The binder covers a largely hydrophobic surface of a Streptomyces cyclase, where a helix, several strands and their connecting loops meet. The design is a helical minibinder of 74 residues. All structures and binding changes described here are computed, and none is measured in the laboratory.

Target sequence: MDASTDDAATYHITIDAPPAHVLAVLRDLAAYPDWQDDISAVRLLRRDGRGLPVRAQLTVTSMGMKSTLTLALEHDERTMRWTLLEGDLLSRNDAEYTVGARDGGGTELTLRQELSLRWQMPQSVTKHLIGRKVATTMDAVKRRAEETAPARRDEQRR

Starting binder sequence: KKYVKIIKKLVDDIIESIASGDSGVEETIKSIPKAMKMYPKFKEELKKNGDDDELEELKELAKILFEIAIFLSD

Modelled complex:
Amino acid sequence: MDASTDDAATYHITIDAPPAHVLAVLRDLAAYPDWQDDISAVRLLRRDGRGLPVRAQLTVTSMGMKSTLTLALEHDERTMRWTLLEGDLLSRNDAEYTVGARDGGGTELTLRQELSLRWQMPQSVTKHLIGRKVATTMDAVKRRAEETAPARRDEQRR
Amino acid sequence: KKYVKIIKKLVDDIIESIASGDSGVEETIKSIPKAMKMYPKFKEELKKNGDDDELEELKELAKILFEIAIFLSD
Repeated sequence: MDASTDDAATYHITIDAPPAHVLAVLRDLAAYPDWQDDISAVRLLRRDGRGLPVRAQLTVTSMGMKSTLTLALEHDERTMRWTLLEGDLLSRNDAEYTVGARDGGGTELTLRQELSLRWQMPQSVTKHLIGRKVATTMDAVKRRAEETAPARRDEQRR
Repeated sequence: KKYVKIIKKLVDDIIESIASGDSGVEETIKSIPKAMKMYPKFKEELKKNGDDDELEELKELAKILFEIAIFLSD
């Protein structure tokens, strides 16, 4: 996680995979239970004309307890964003992933996120929990994208 | 209100550990399964005894603990 952002709600990482592939990993919500340990199910409720998810219900599970949240999603050429329609744990879940190409290959993934928890805790604890969860999630995206990336076409040795 | 006191102390200790930094977070992770294991037993005892006020207070603490657990999940 790059800590150089001017806004605590904006995060950056680099991923050694093409931007189109990183974006595809993010958009494949139905696969999230395969690689995000706290997501036990995803139900796609609506797709747009391109087949991209625009409404989804996610079930998060930890230690035998579960909660369901419903997201509305929007997609542009290099972005996926969502807002929270319904959920027990959060009162706000606004997020936007943006992929950008890096010189020399790979992706800069940016997340802009605003979360509000329903249960009050001290602000420093809340910021810590959100930051840790974002770091864990973006690292999981990185691992999934790099593990599933197509073979590079210009390899000299291979 | 002995059950609430037990769970509240664990929740408060977890929150304070998180506030102290990364090493506190690792100790907090170890404490969460203990609290989650205790909650169902305490809930059932309070239902059996008809302790409605303490039961509701325990449920609120459990929601806080669950939210912490989700955000600390790998």

At the start, binder helix 3 runs from the target's V60–S67 hairpin across L89, L117 and W119 to the target helix bearing L129. Binder helix 1 meets target M121, P122, V125 and H128, and helix 2 meets target M63 and M65. Each mutant is compared with the parent sequence, the best design up to that point.

In F66->M/D74->S, binder F66 of helix 3 starts against target S62, M65, K66, S67 and L89, while the terminal D74 only grazes target D37, D38 and T136. Bearing these substitutions, the binder is predicted to bind much less strongly. No reliable binding pose emerges. Flexible methionine may fill the hairpin site poorly, but the two changes cannot be separated.

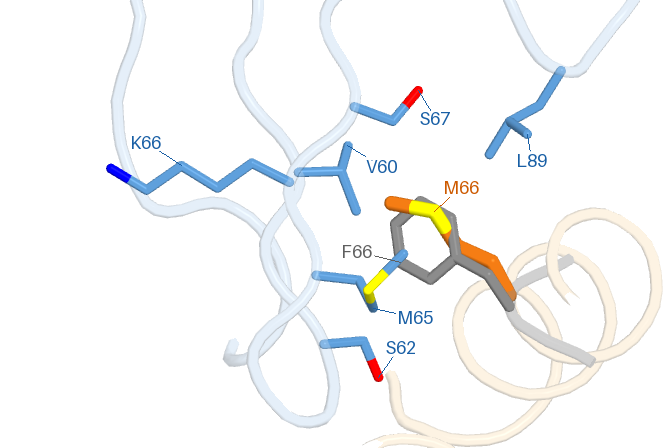
F66->M beside target S62, M65, K66, S67 and L89, with the old side chain gray, the new one orange and target residues blue. In every panel, a dashed line is a polar contact in that particular model; the description keeps to bonds found in a majority of the models.

I29->L/D74->Y pairs the same terminal position with binder I29 of helix 2, which just brushes target R132. This variant may well bind far less tightly than the parent sequence. Its placement on the target is uncertain, and the faint original contacts do not explain the result.

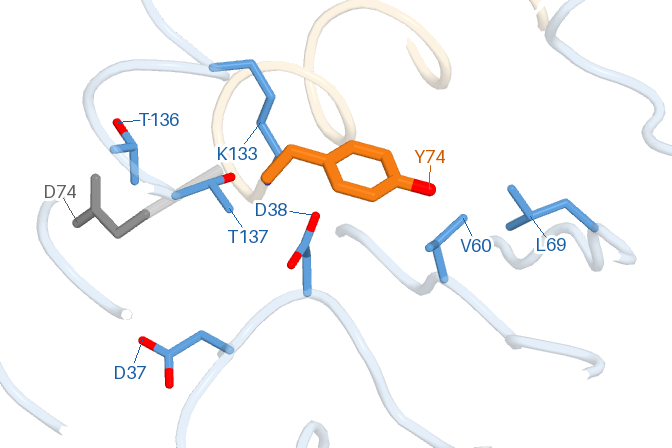
D74->Y, laid onto the parent's pose, near target D37, D38, K133 and T136.

F71->W/S73->D changes binder F71, seated among target L90, L115, L117, L129, I130 and K133, and S73, which lightly touches target D38, S62, K133 and T136. The mutant is modelled as probably far looser, with no dependable pose. Tryptophan may overfill the pocket, or aspartate may be repelled by target D38.

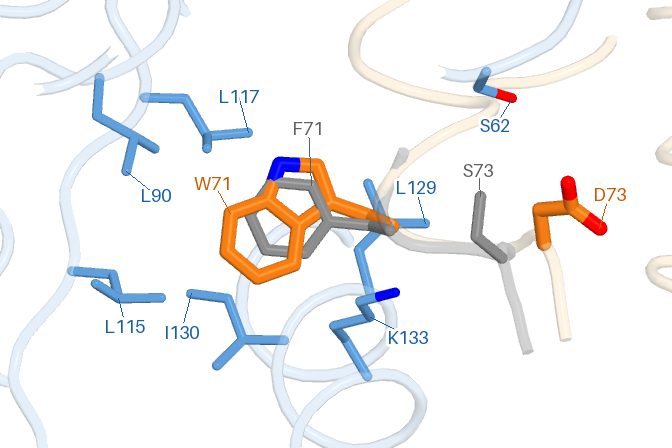
F71->W/S73->D with target S62, L115, L117, L129 and K133.

P33->A/M36->L lies in binder helix 2, where P33 rests on target M63 and M36 on target M65. The pair pushes predicted binding sharply upward and becomes the parent sequence. Binder A33 keeps target M63, while L36 reaches both methionines. Binder I29 also gains target M63, F66 gains target V60, and I70 forms a backbone hydrogen bond with target K133. Removing proline probably regularizes the helix, and leucine may fit the greasy hairpin tip better, though neither is tested alone here.

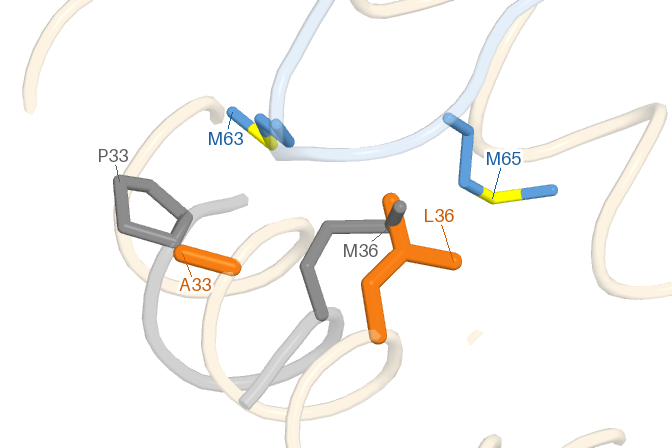
P33->A/M36->L with target M63 and M65.

I18->L/L72->I swaps isomers at binder I18, which lies on target V125 and H128, and L72, which lies on target L129. The exchange is a predicted loss for binding. Binder I72 adds packing and a backbone hydrogen bond with target R132, but L18 leaves target H128, and binder A33 and L36 lose target M63. Altered branching may shift the binder away from the hairpin tip.

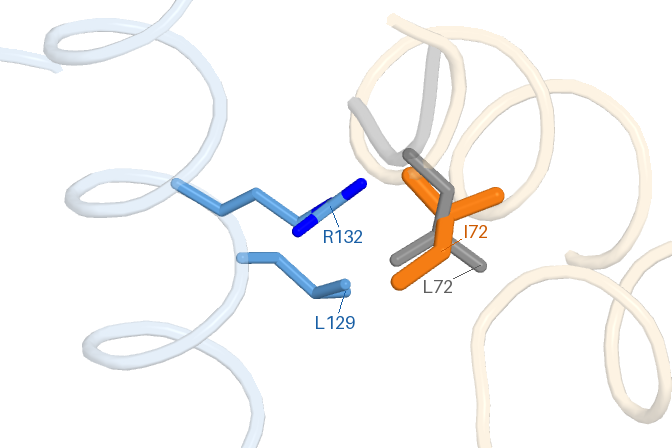
L72->I with target L129 and R132.

In P40->R/A69->S, binder P40 of helix 2 has no lasting target contact, and A69 of helix 3 touches target M63. With these substitutions the binder is expected to bind more strongly, and both are carried forward. Binder R40 hydrogen-bonds to the backbone of target M63, while S69 keeps its packing and hydrogen-bonds to target S62. Both plausibly satisfy polar groups on the hairpin, and their shares are unresolved.

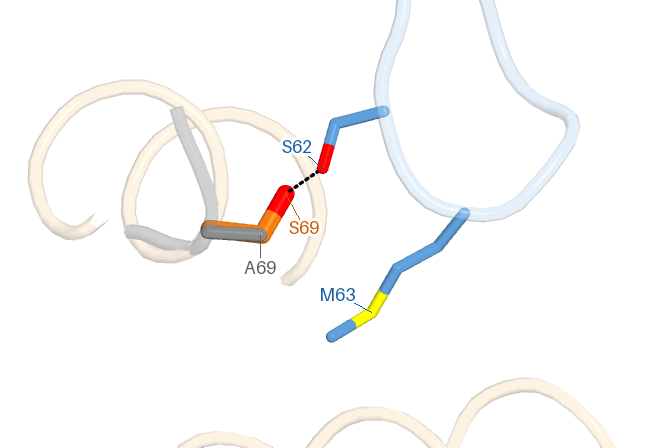
A69->S with target S62 and M63.

I64->L/E67->L concerns the middle of binder helix 3, where I64 contacts target W119 and E67 contacts target L89 and L117. This variant may well bind more tightly in the model, and it becomes the parent sequence. Binder L64 adds target M121, L67 adds target W119, and K63 forms a salt bridge with target D88. Binder I68, I70 and F71 give up their links to target M121, K133 and L90, respectively. Replacing a carboxylate among nonpolar side chains probably lowers the cost of shedding water, although the leucines arrive together.

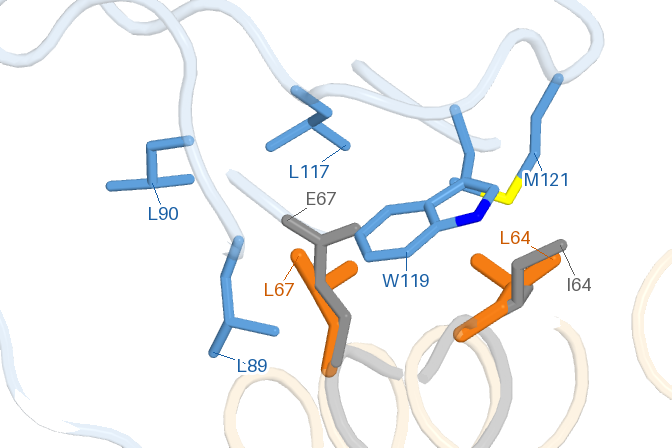
I64->L/E67->L with target L89, L117, W119 and M121.

I68->E/L72->D changes two binder residues that lean on target L129, with L72 also making a backbone hydrogen bond to target R132. The prediction is probably much looser binding, and no credible pose is found. Burying acidic groups against a leucine is the likely penalty.

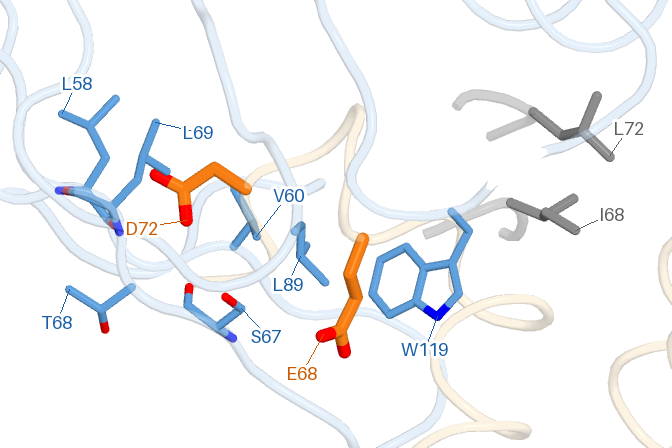
I68->E/L72->D, laid onto the parent's pose, near target V60, S67, L89 and W119.

In E60->D/F66->L, binder E60 skims target W119, while F66 spans target V60–S62, M65–S67 and L89. Together the changes leave predicted binding essentially where it was, and the parent sequence stays. Binder D60 packs against and hydrogen-bonds to target W119. Binder L66 loses target V60, T61 and S67, and I70 trades target S62 for D38. Leucine seems to preserve enough hydrophobic contact through target M65 and L89.

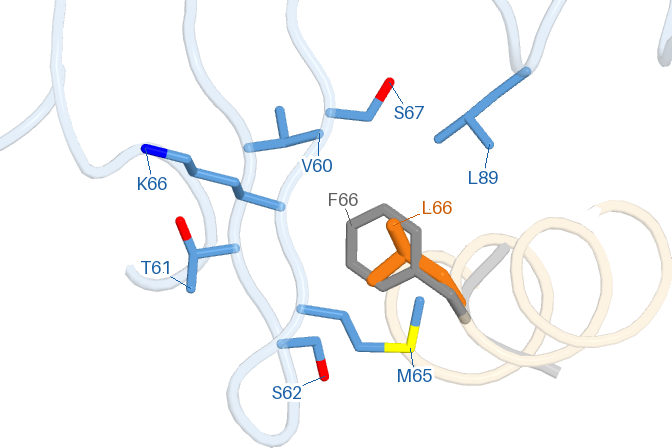
F66->L with target V60, S62, M65, S67 and L89.

I15->A/L72->A shortens binder I15, which covers target M121, P122 and V125, and L72, which covers target L129. The pair is a computed loss for binding. Binder A15 retains only target V125, and A72 only the backbone bond to target R132. Binder V25, A33 and I70 also lose target R132, M63 and V60, respectively, though I70 gains target D38. Reduced hydrophobic cover along the target helix is the probable cause.

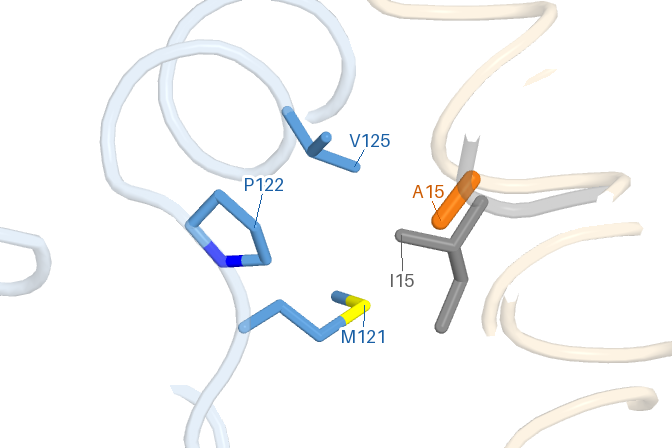
I15->A with target M121, P122 and V125.

E60->F/F66->L returns to the binder's marginal contact with target W119 and its broad contact with the hairpin. The mutant is predicted to bind with about unchanged strength. Binder F60 gains packing and a backbone hydrogen bond with target W119, K63 gains target L89 and the K66 backbone, and L66 and I70 behave as before. Position 60 appears too peripheral for added contact to matter much.

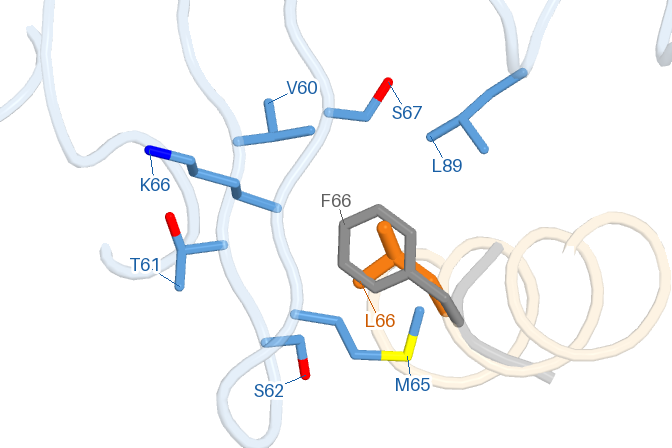
F66->L with target T61, S62, M65, K66 and L89.

R40->V/L64->V alters binder R40, bonded to the target M63 backbone, and L64, which lies on target W119 and M121. This variant may well bind about as tightly as the parent sequence, which is retained. Binder V40 makes no stable contact, and V64 keeps only target W119, while I68 takes over target M121. Both old side chains seem dispensable, which points indirectly to binder S69 and L67 in the earlier gains.

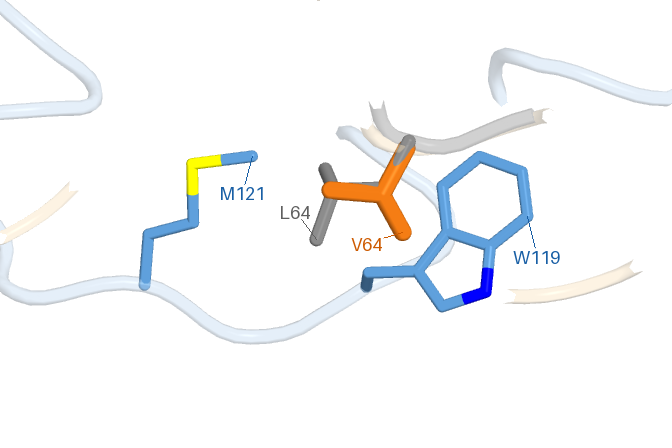
L64->V with target W119 and M121.

F66->L/F71->M replaces both binder phenylalanines, one on the hairpin and the other among target L115, L117, L129, I130 and K133. Modelled binding is probably indistinguishable from the parent's. Binder L66 again covers less, M71 loses target L115 and L117, and L64 loses target M121. Nonpolar contact with target L129 and I130 apparently suffices at position 71 here.

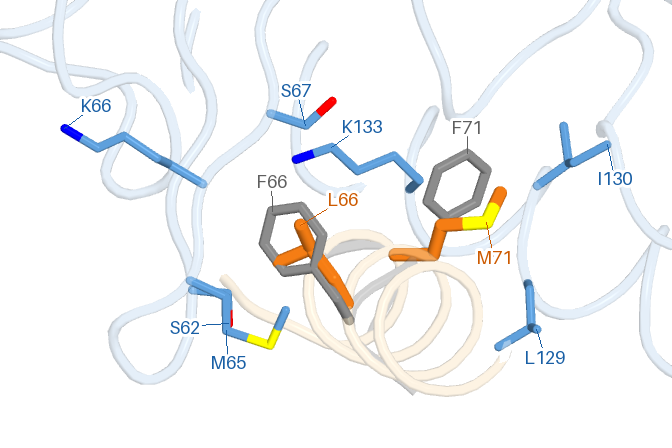
F66->L/F71->M with target M65, K66, L129, I130 and K133.

F66->L/I70->L changes neighboring turns of binder helix 3, with F66 across the hairpin and I70 on target V60 and S62. Predicted binding barely moves. Binder L66 keeps its reduced footprint, and L70 holds both original partners while adding target D38. Either isomer appears to suit position 70.

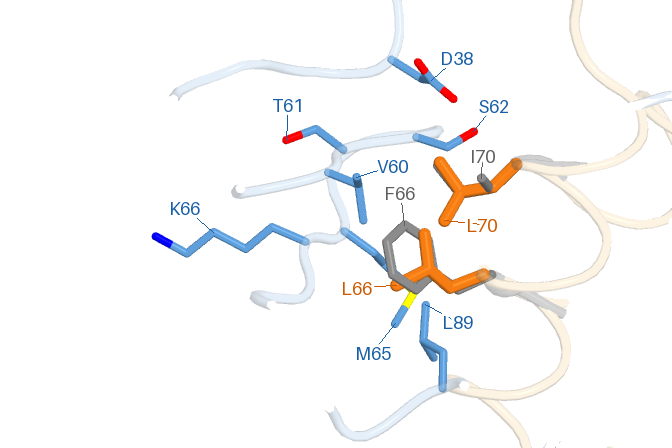
F66->L/I70->L with target D38, V60, S62, M65 and L89.

F66->R/L72->I combines the binder's hairpin contact with the residue facing target L129 and R132. It is an expected loss for binding. Binder R66 packs only on target M65 and L89, and forms a salt bridge with target D88 as binder K63 loses its own. Binder A33 and R40 lose target M63, despite new hydrogen bonds from S69 and S73 to target S62. A charge may suit position 66 poorly, but I72, again packing on target R132, also appeared in an earlier weaker mutant.

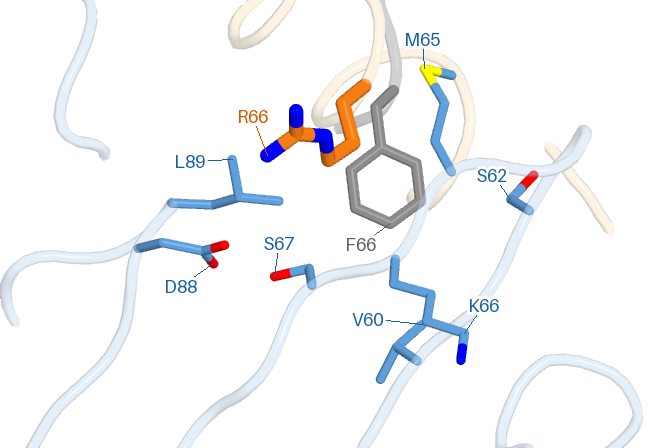
F66->R with target V60, M65, D88 and L89.

In E60->I/D74->K, binder E60 grazes target W119, and D74 now forms a salt bridge with target R132. The binder is predicted to bind with much the same strength. Binder I60 remains marginal, K74 only brushes target D37 and T136, and K63 gains target L89. The terminal salt bridge evidently contributes little, perhaps because it is exposed to water.

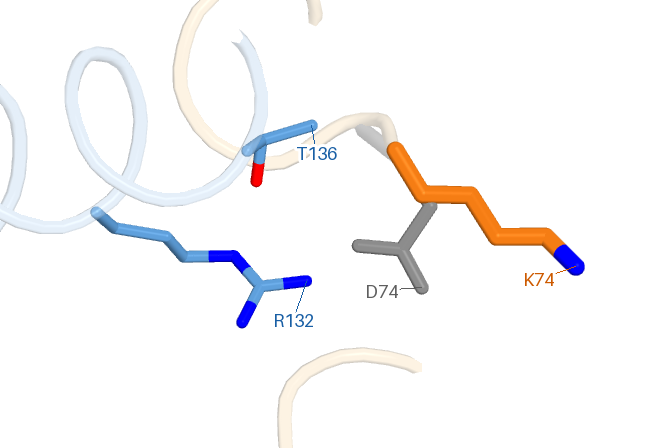
D74->K with target R132 and T136.

F71->Y/D74->V alters the binder's pocket phenylalanine and the aspartate paired with target R132. This variant may well bind less tightly in the model. Binder Y71 loses target L115 and L117, and V74 only skims target D38. Similar losses were tolerated with M71 and K74, so contacts alone do not explain the decline. A hydroxyl in a nonpolar pocket is one possible cause.

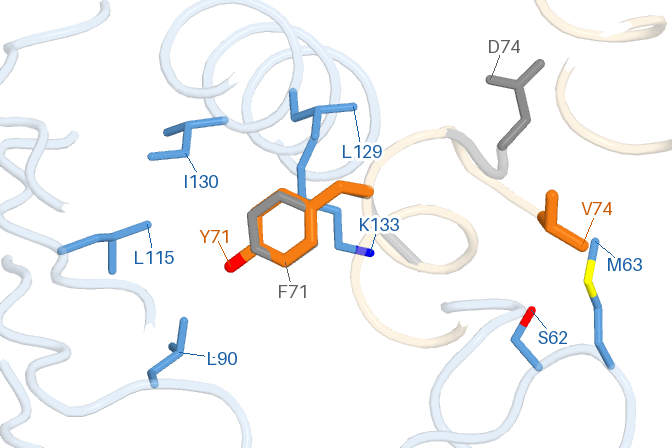
F71->Y/D74->V with target L90, L115, L129, I130 and K133.

L36->M/F66->L restores the original residue at binder position 36, where leucine touches target M63 and M65, and replaces the phenylalanine on the hairpin. The pair is computed to be roughly binding-neutral. Binder M36 keeps only target M65, and L66 and I70 shift as before. This tolerance suggests, without isolating it, that P33->A supplied much of the earlier helix 2 gain.

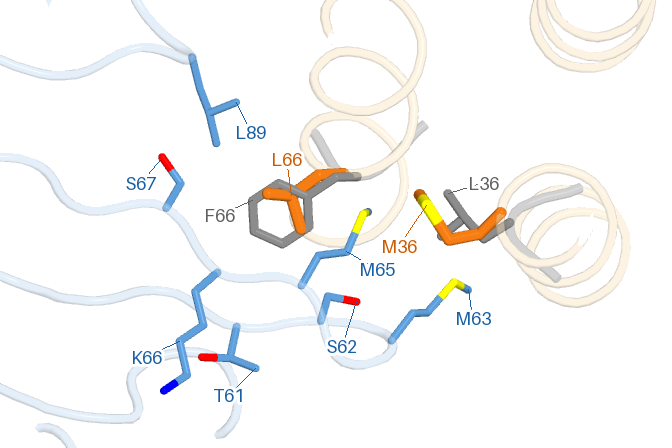
L36->M/F66->L with target S62, M63, M65 and L89.

The best design carries P33->A/M36->L/P40->R/I64->L/E67->L/A69->S. It has a confidently modelled interface and is predicted to bind far more strongly than the starting binder.

Final binder sequence: KKYVKIIKKLVDDIIESIASGDSGVEETIKSIAKALKMYRKFKEELKKNGDDDELEELKELAKLLFLISIFLSD

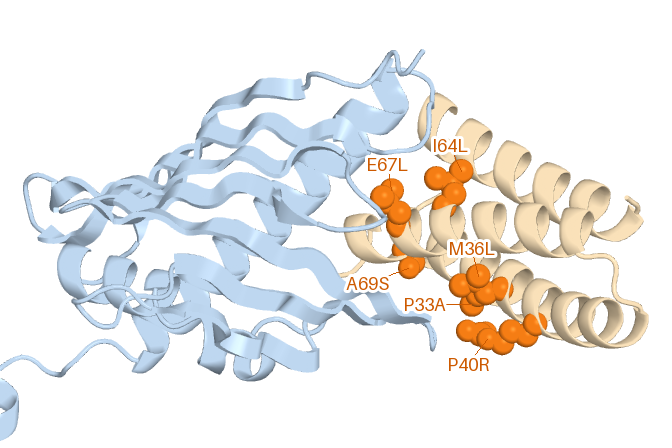
The final complex, with the target pale blue, the binder pale orange and side chains that differ from the start as orange spheres.

The predictions favor a continuous nonpolar face on binder helix 3. That means phenylalanine or leucine at 66 and isoleucine or leucine at 70 against the target hairpin, leucine at 67 against target L89, L117 and W119, and phenylalanine or methionine at 71. They also favor keeping binder I15, I18, I68 and L72 along the target helix. Around target S62, M63 and M65, they favor alanine over proline at binder 33, leucine or methionine at 36, and a small hydrogen-bonding serine at 69. Binder positions 40, 60 and 64 appear more forgiving, and the salt bridge at 74 looks optional. Judged from paired changes, the features to avoid are charges at binder 66, 68 and 72, tryptophan or tyrosine at 71, alanine at 15 and 72, and possibly methionine at 66 or isoleucine at 72.